# Nanobody variants against a bacterial DinB-like domain-containing protein

Target, a bacterial DinB-like domain-containing protein: MPRPVAAEYAPYYGRYIDKVPDGDLLRTLEDQGRETQAVLAGLSEAKALHRYAPGTWSVKEVIGHVTDTERVFSYRALRFARGDAIALPGFDENAWVPAGSFDARSLKDLAAELDVVRRATIALFRGLDAAALARRGTASDNAVSVRAIAWIIAGHERHHVALLHERYKV

Starting nanobody, numbered sequentially rather than by an antibody scheme: QLQLVESGGGLVQAGGSLRLSCTASGSSYDMGWFRQGPGKEREFVAVIEGEDGTTYYVDSVKGRFTISRDNAKNTLYLQMNSLKSEDTAVYYCAAGSSEGLLFAKYWGKGTRVTVSS

This is the structural model for those sequences.
């Protein structure tokens, strides 16, 4: 699956897509999933509840947000890959994260959910041909291709895992 | 409720500089600048992320514009250097929580920047 050209996504998403290395995106998603799971497996529950400053998310909340976002973007990819170009809404992560009650769940449980969601994401994109990957739709008032969504999923996780390393010292 | 008030627009010669300001109350939102040129759709210019302060720019302004935020003053800035006639637009401050600024929940009224040749 080739890297999308700039016209395939709103410029704002470049902040995620630019973090993704060139190569086979499905292999990238598999490798990232294993790397993220390894990071999470090394964390105590106390570390998973850590916030690097008042008002920031816990590690658990970051992981819950990554999982929620992947589900939303995979749903967008599904609709658009099927030729259903009805405009789809955005979502408010600052409302969704507290509503998710992620701190009340074990990190092991949250990591297991992310793994299941990642496997579903890979299966979805592996089943798409070149025509489906090129299809476009509108989400959050911006045009995006199915291919670009896959790259955004990868880049969004890389952004947040980098944040865990740099700010949370994980 | 977040209120956004822009200032700093005006008339400037090509190659000149302007600094836009946006006063905002609020802390955790992604904040950014959009612009709308004559007869054009509103376009993304720059963002500074609420969570970690990371910045990102549209290609046409990279190296010329700098976004920054002073949390003590609740103020977002856009330093615009090496201005071109193509930068003529109404500039809007925006803040949002959903998918960052793509679902910008709060918008200012805009400040006009005119770049003369």

All structures here are computer models, and every effect on binding is predicted from them rather than measured.

## Ser97→Thr/Glu99→Arg

Ser97→Thr/Glu99→Arg ranks worse than the starting nanobody, which remains the reference. The variant cannot be placed reliably on the target. In the reference, binder Ser97 makes little contact, while Glu99 forms a salt bridge with target Arg76. Arginine would put like charges together, a likely cause, although the mutations are not separated.

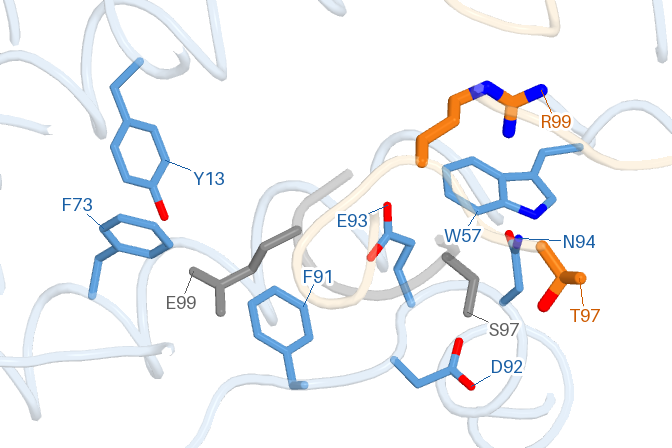
Ser97→Thr/Glu99→Arg laid onto the reference pose near target Phe73, Phe91 and Glu93, with old side chains gray, new ones orange and target residues blue. Only one of the repeated predictions is pictured each time, with dashes for its possible hydrogen bonds; the description keeps to bonds found in a majority of the models.

## Asp52→Gly

Asp52→Gly is predicted to strengthen binding and becomes the reference. Binder residue 52 gives up packing against target Leu163, keeps its backbone hydrogen bond to target Arg167 and adds another to target Tyr52. Binder Thr54 also settles against target His159. Glycine's flexibility may let the loop present its backbone more favorably.

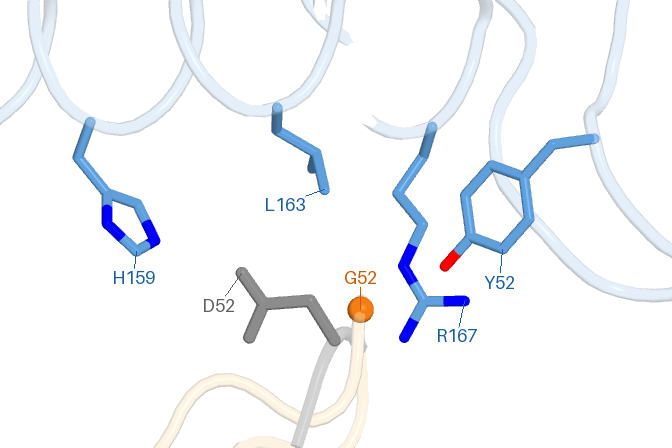
Asp52→Gly beside target Tyr52, His159, Leu163 and Arg167.

## Leu102→Gln/Phe103→Asn

Leu102→Gln/Phe103→Asn is predicted to be neutral, so the reference stands. Binder Gln102 loses leucine's packing against target Tyr12 and Tyr13, while Asn103 still meets target Asp141. New hydrogen bonds from binder Ser98 to target Tyr12 and Arg15 may offset the loss.

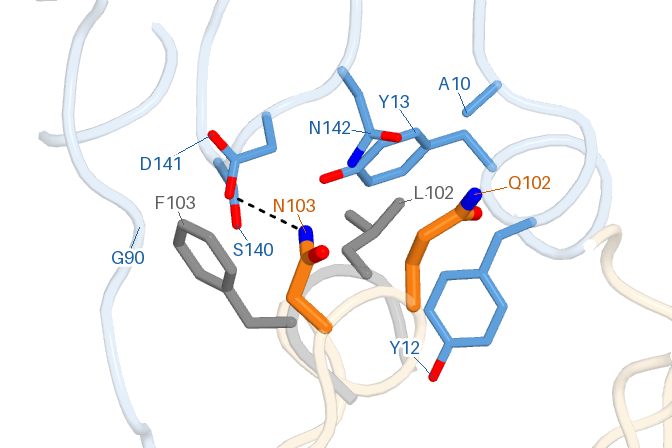
Leu102→Gln/Phe103→Asn with target Tyr12, Tyr13, Asp141 and Asn142.

## Glu49→Tyr/Leu102→Val

With Glu49→Tyr/Leu102→Val, the design ranks far worse and is set aside. No dependable binding geometry emerges. In the reference, binder Glu49 pairs with target Arg15 and hydrogen-bonds to target His159. Tyrosine removes that charge, and valine shortens a side chain resting against target Tyr12 and Tyr13. Either could contribute.

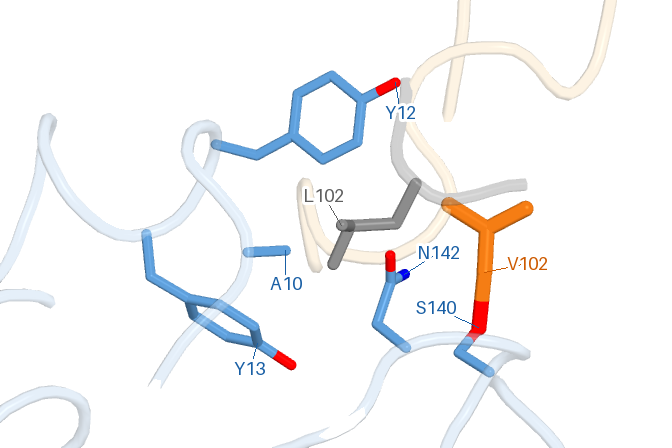
Leu102→Val near target Tyr12, Tyr13, Ser140 and Asn142.

## Gly50→Arg/Glu99→Asp

Gly50→Arg/Glu99→Asp is predicted to weaken binding and is not kept. Binder Arg50 only grazes the target. The shorter Asp99 still lies against target Phe91, but in this model it lacks the salt bridge to target Arg76. Binder Asp30 and Leu101 also lose hydrogen bonds to target Tyr12. The cost cannot be assigned to either mutation alone.

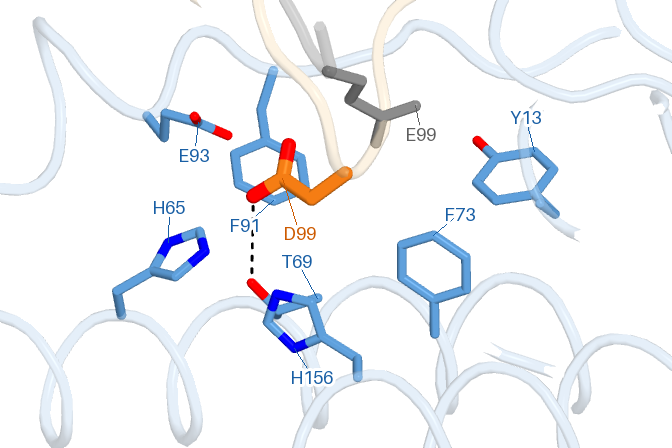
Glu99→Asp among target Tyr13, Phe73, Phe91 and Glu93.

## Tyr56→Ser

On its own, Tyr56→Ser is predicted to be strongly deleterious, and tyrosine stays. Binder Tyr56 lies across target Gly14 and Arg15 and hydrogen-bonds to target Asp18. The variant's placement is uncertain, but serine probably lacks both the surface to replace the ring and the reach to put its hydroxyl in the same spot.

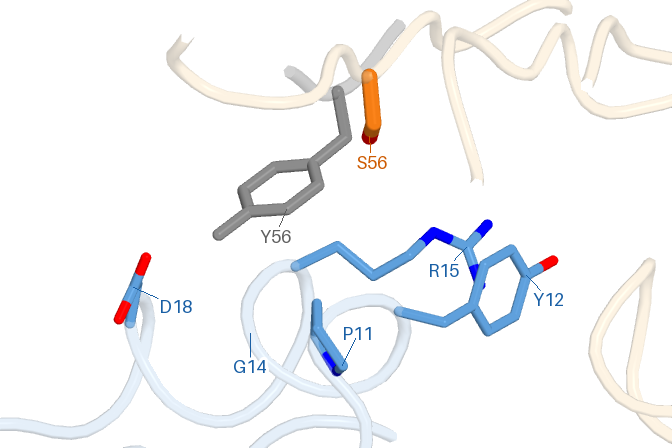
Tyr56→Ser beside target Gly14, Arg15 and Asp18.

## Gly96→Ile/Glu99→Asp/Lys105→Leu

The variant Gly96→Ile/Glu99→Asp/Lys105→Leu ranks far worse and is dropped. It yields no trustworthy model of the complex. Binder Gly96 and Lys105 have no consistent target contacts in the reference, whereas Glu99 engages target Arg76 and Phe91. A branched side chain at 96 might distort the loop carrying residue 99, but that effect is not isolated.

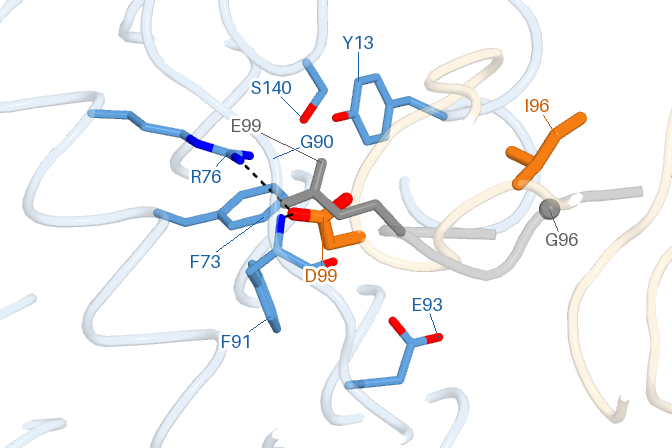
Gly96→Ile/Glu99→Asp with target Tyr13, Arg76, Phe91 and Ser140.

## Gly52→Asp/Gly96→Ile

Gly52→Asp/Gly96→Ile is predicted to weaken binding greatly, leaving the reference unchanged. The nanobody shifts, and its residue 52 loses the backbone hydrogen bonds to target Tyr52 and Arg167. Contacts with target His159 and Asp18 also disappear, while binder Ile96 makes no lasting contact. Undoing the favorable Gly52 plausibly explains part of the drop, and isoleucine may add strain.

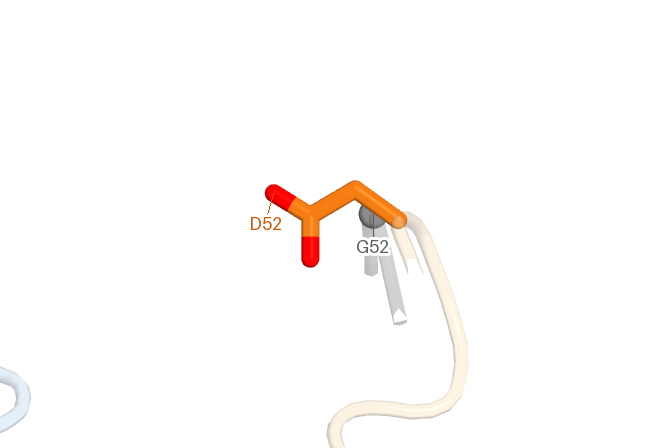
Gly52→Asp with the old binder laid onto the new pose and no target residue close enough to draw.

## Glu51→Asn/Glu99→Asp/Phe103→Ser

Glu51→Asn/Glu99→Asp/Phe103→Ser is predicted to be beneficial, and all three mutations enter the reference. Binder residue 51 trades a hydrogen bond with target Tyr168 for packing against target Trp57. Here binder Asp99 does form the salt bridge with target Arg76, so the shorter acid can serve in a suitable setting. Binder Ser103 keeps the contact with target Asp141. The gain belongs to the combination.

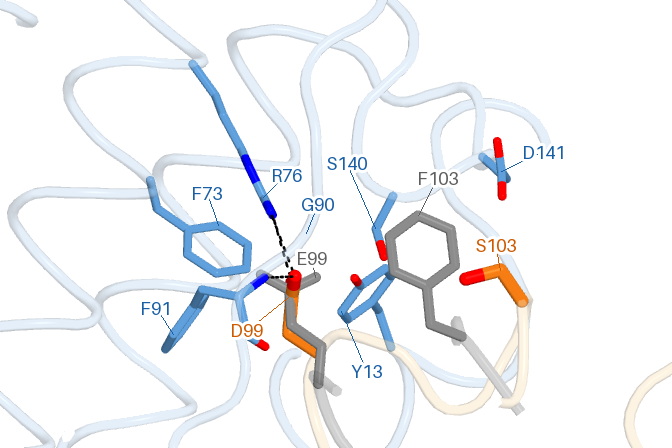
Glu99→Asp/Phe103→Ser near target Arg76, Phe91, Ser140 and Asp141.

## Val47→Tyr/Ser97→Lys

Against this new reference, Val47→Tyr/Ser97→Lys ranks far worse and is discarded. Its position on the target is unresolved. In the reference, binder Val47 touches target Tyr12, and binder Ser97 hydrogen-bonds to the backbone of target Phe91. Both replacements are much larger, so crowding is a reasonable guess, even with acidic target Asp92 near the lysine.

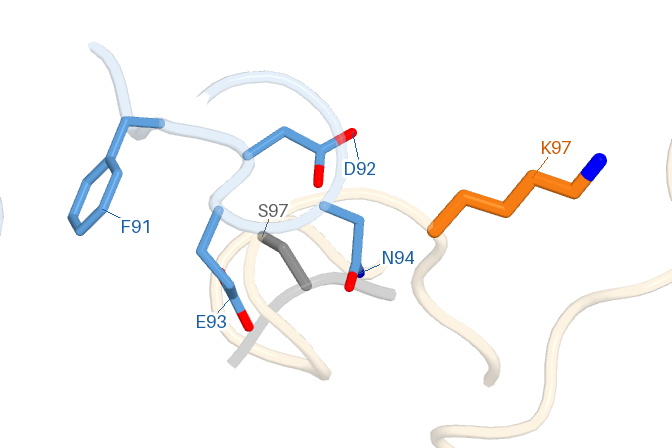
Ser97→Lys laid onto the reference pose beside target Phe91, Asp92, Glu93 and Asn94.

## Asp30→Asn/Gly52→Ile/Tyr56→Ala

Asp30→Asn/Gly52→Ile/Tyr56→Ala is predicted to be highly deleterious and is not retained. The pose moves, with binder Ile52 nestling against target Trp57, His160 and Leu163. However, binder Asn30 loses the salt bridge to target Arg15, and Ala56 gives up tyrosine's packing and its bond to target Asp18. This echoes Tyr56→Ser, though the other mutations may share the cost.

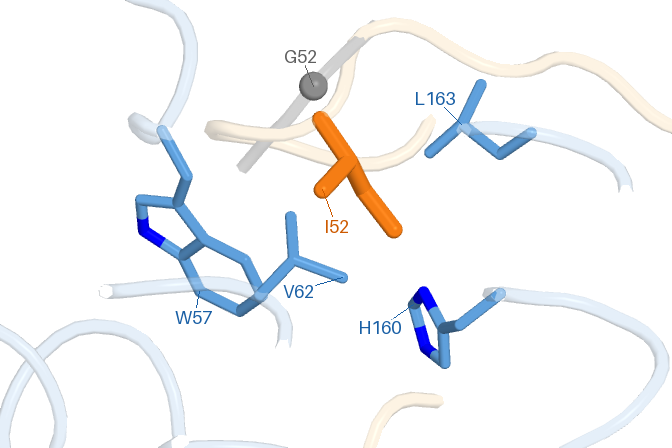
Gly52→Ile near target Trp57, Val62, His160 and Leu163, with the old binder laid onto the new pose.

## Ser28→Thr/Ser103→Pro

Ser28→Thr/Ser103→Pro ranks better and takes over as the reference. Binder Thr28 remains peripheral, while Pro103 extends its packing from target Asp141 to include Ser140. Hydrogen bonds rearrange around binder Ser97 and Ser98, and binder Asn51 gains a bond to target Tyr168. Proline may steady the loop, although its share is not tested separately.

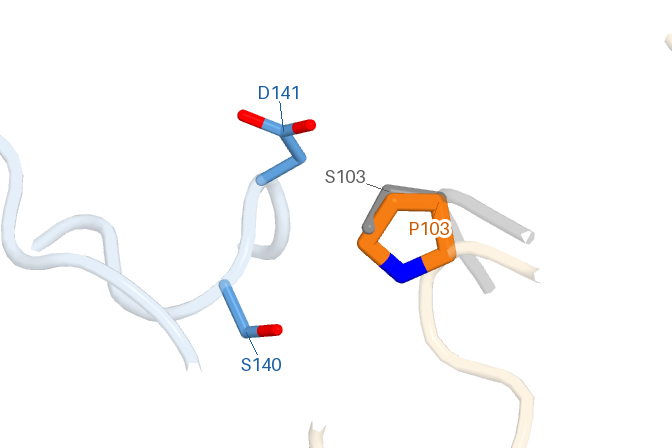
Ser103→Pro beside target Ser140 and Asp141.

## Gly53→Tyr/Leu101→Ile

Binding is predicted to weaken sharply with Gly53→Tyr/Leu101→Ile, so neither mutation is kept. Binder Ile101 still rests on target Tyr12 but loses the backbone hydrogen bond to it. Binder Tyr53 finds no stable partner, and nearby Asn51 lets go of target Trp57 and Tyr168. Bulk at 53 and branching near the backbone at 101 could each disturb a loop.

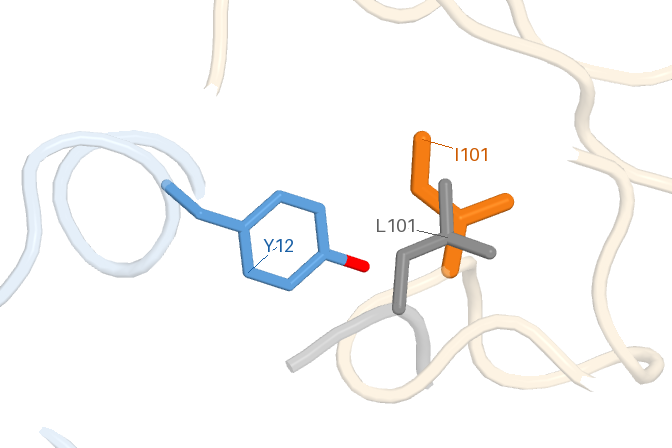
Leu101→Ile next to target Tyr12.

## Leu102→Trp

Leu102→Trp ranks far worse, and leucine is retained. Tryptophan hydrogen-bonds to target Asn142 but forfeits packing against target Tyr12 and Tyr13 and a backbone bond to target Ser140. Binder Ser97 loses contacts too. Since the earlier variant containing Gln102 also loses this packing yet is predicted to be neutral, the indole's bulk seems the likelier problem.

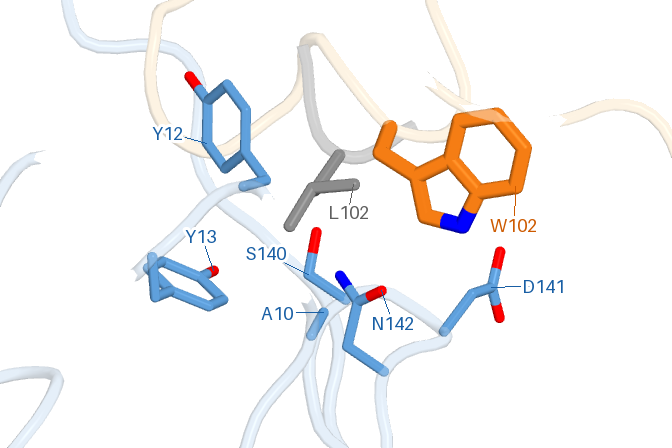
Leu102→Trp among target Tyr12, Tyr13, Ser140 and Asn142.

## Thr28→Ser/Ser97→Gly

Thr28→Ser/Ser97→Gly is predicted to strengthen binding and is carried forward. Binder Ser28 has no persistent contact, and Gly97 gives up hydrogen bonds to target Asp92 and Glu93. Binder Ser98 gains packing against target Gly90, but binder Asp30 loses its salt bridge to target Arg15. These contacts do not explain the improvement.

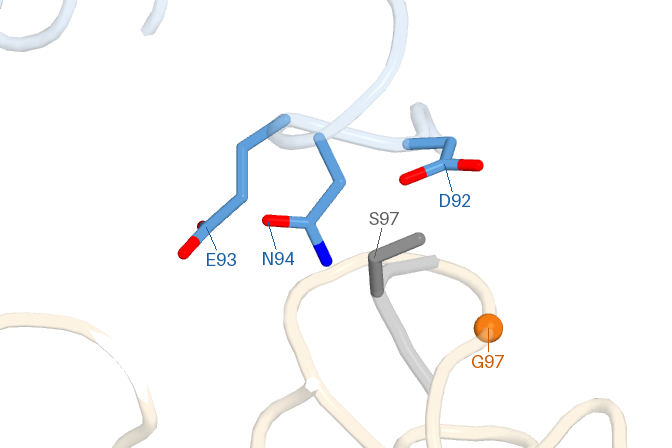
Ser97→Gly near target Asp92, Glu93 and Asn94.

## The resulting design and the target's preferences

The best design overall: QLQLVESGGGLVQAGGSLRLSCTASGSSYDMGWFRQGPGKEREFVAVIEGNGGTTYYVDSVKGRFTISRDNAKNTLYLQMNSLKSEDTAVYYCAAGGSDGLLPAKYWGKGTRVTVSS

It carries Glu51→Asn/Asp52→Gly/Ser97→Gly/Glu99→Asp/Phe103→Pro, ranks far better than the start and has a confidently modelled interface.

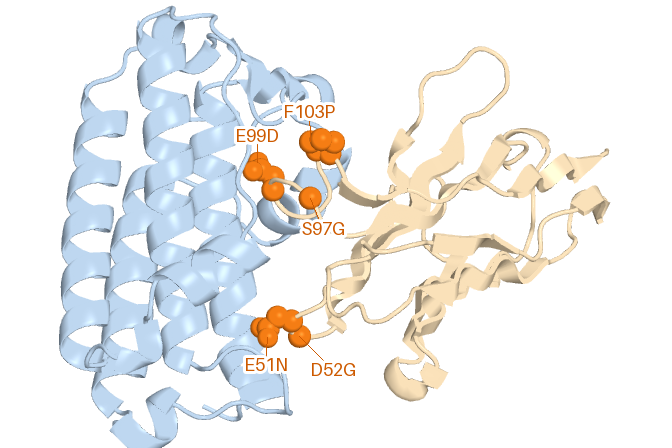
The final complex, with the target pale blue, the binder pale orange and side chains that differ from the start as orange spheres.

The predictions favor acids facing the target's arginines: binder Glu49 at Arg15, and Asp or Glu at binder position 99 by Arg76 and Phe91. They favor tyrosine at binder position 56, with its ring over target Gly14 and Arg15 and its hydroxyl toward Asp18. Hydrophobic binder residues Phe44, Val47, Leu101 and Leu102 surround target Tyr12.

In the binder's loops, glycine is preferred at 52, where the backbone bonds to target Tyr52 and Arg167. Binder Asn51, Gly97 and Pro103 are also favored, though only tested in combinations.

The clearest changes to avoid are shrinking binder Tyr56 and placing tryptophan at 102. Combined mutations also argue, less directly, against arginine at 99, tyrosine at 49, isoleucine at 101 and large side chains at 47, 53, 96 or 97.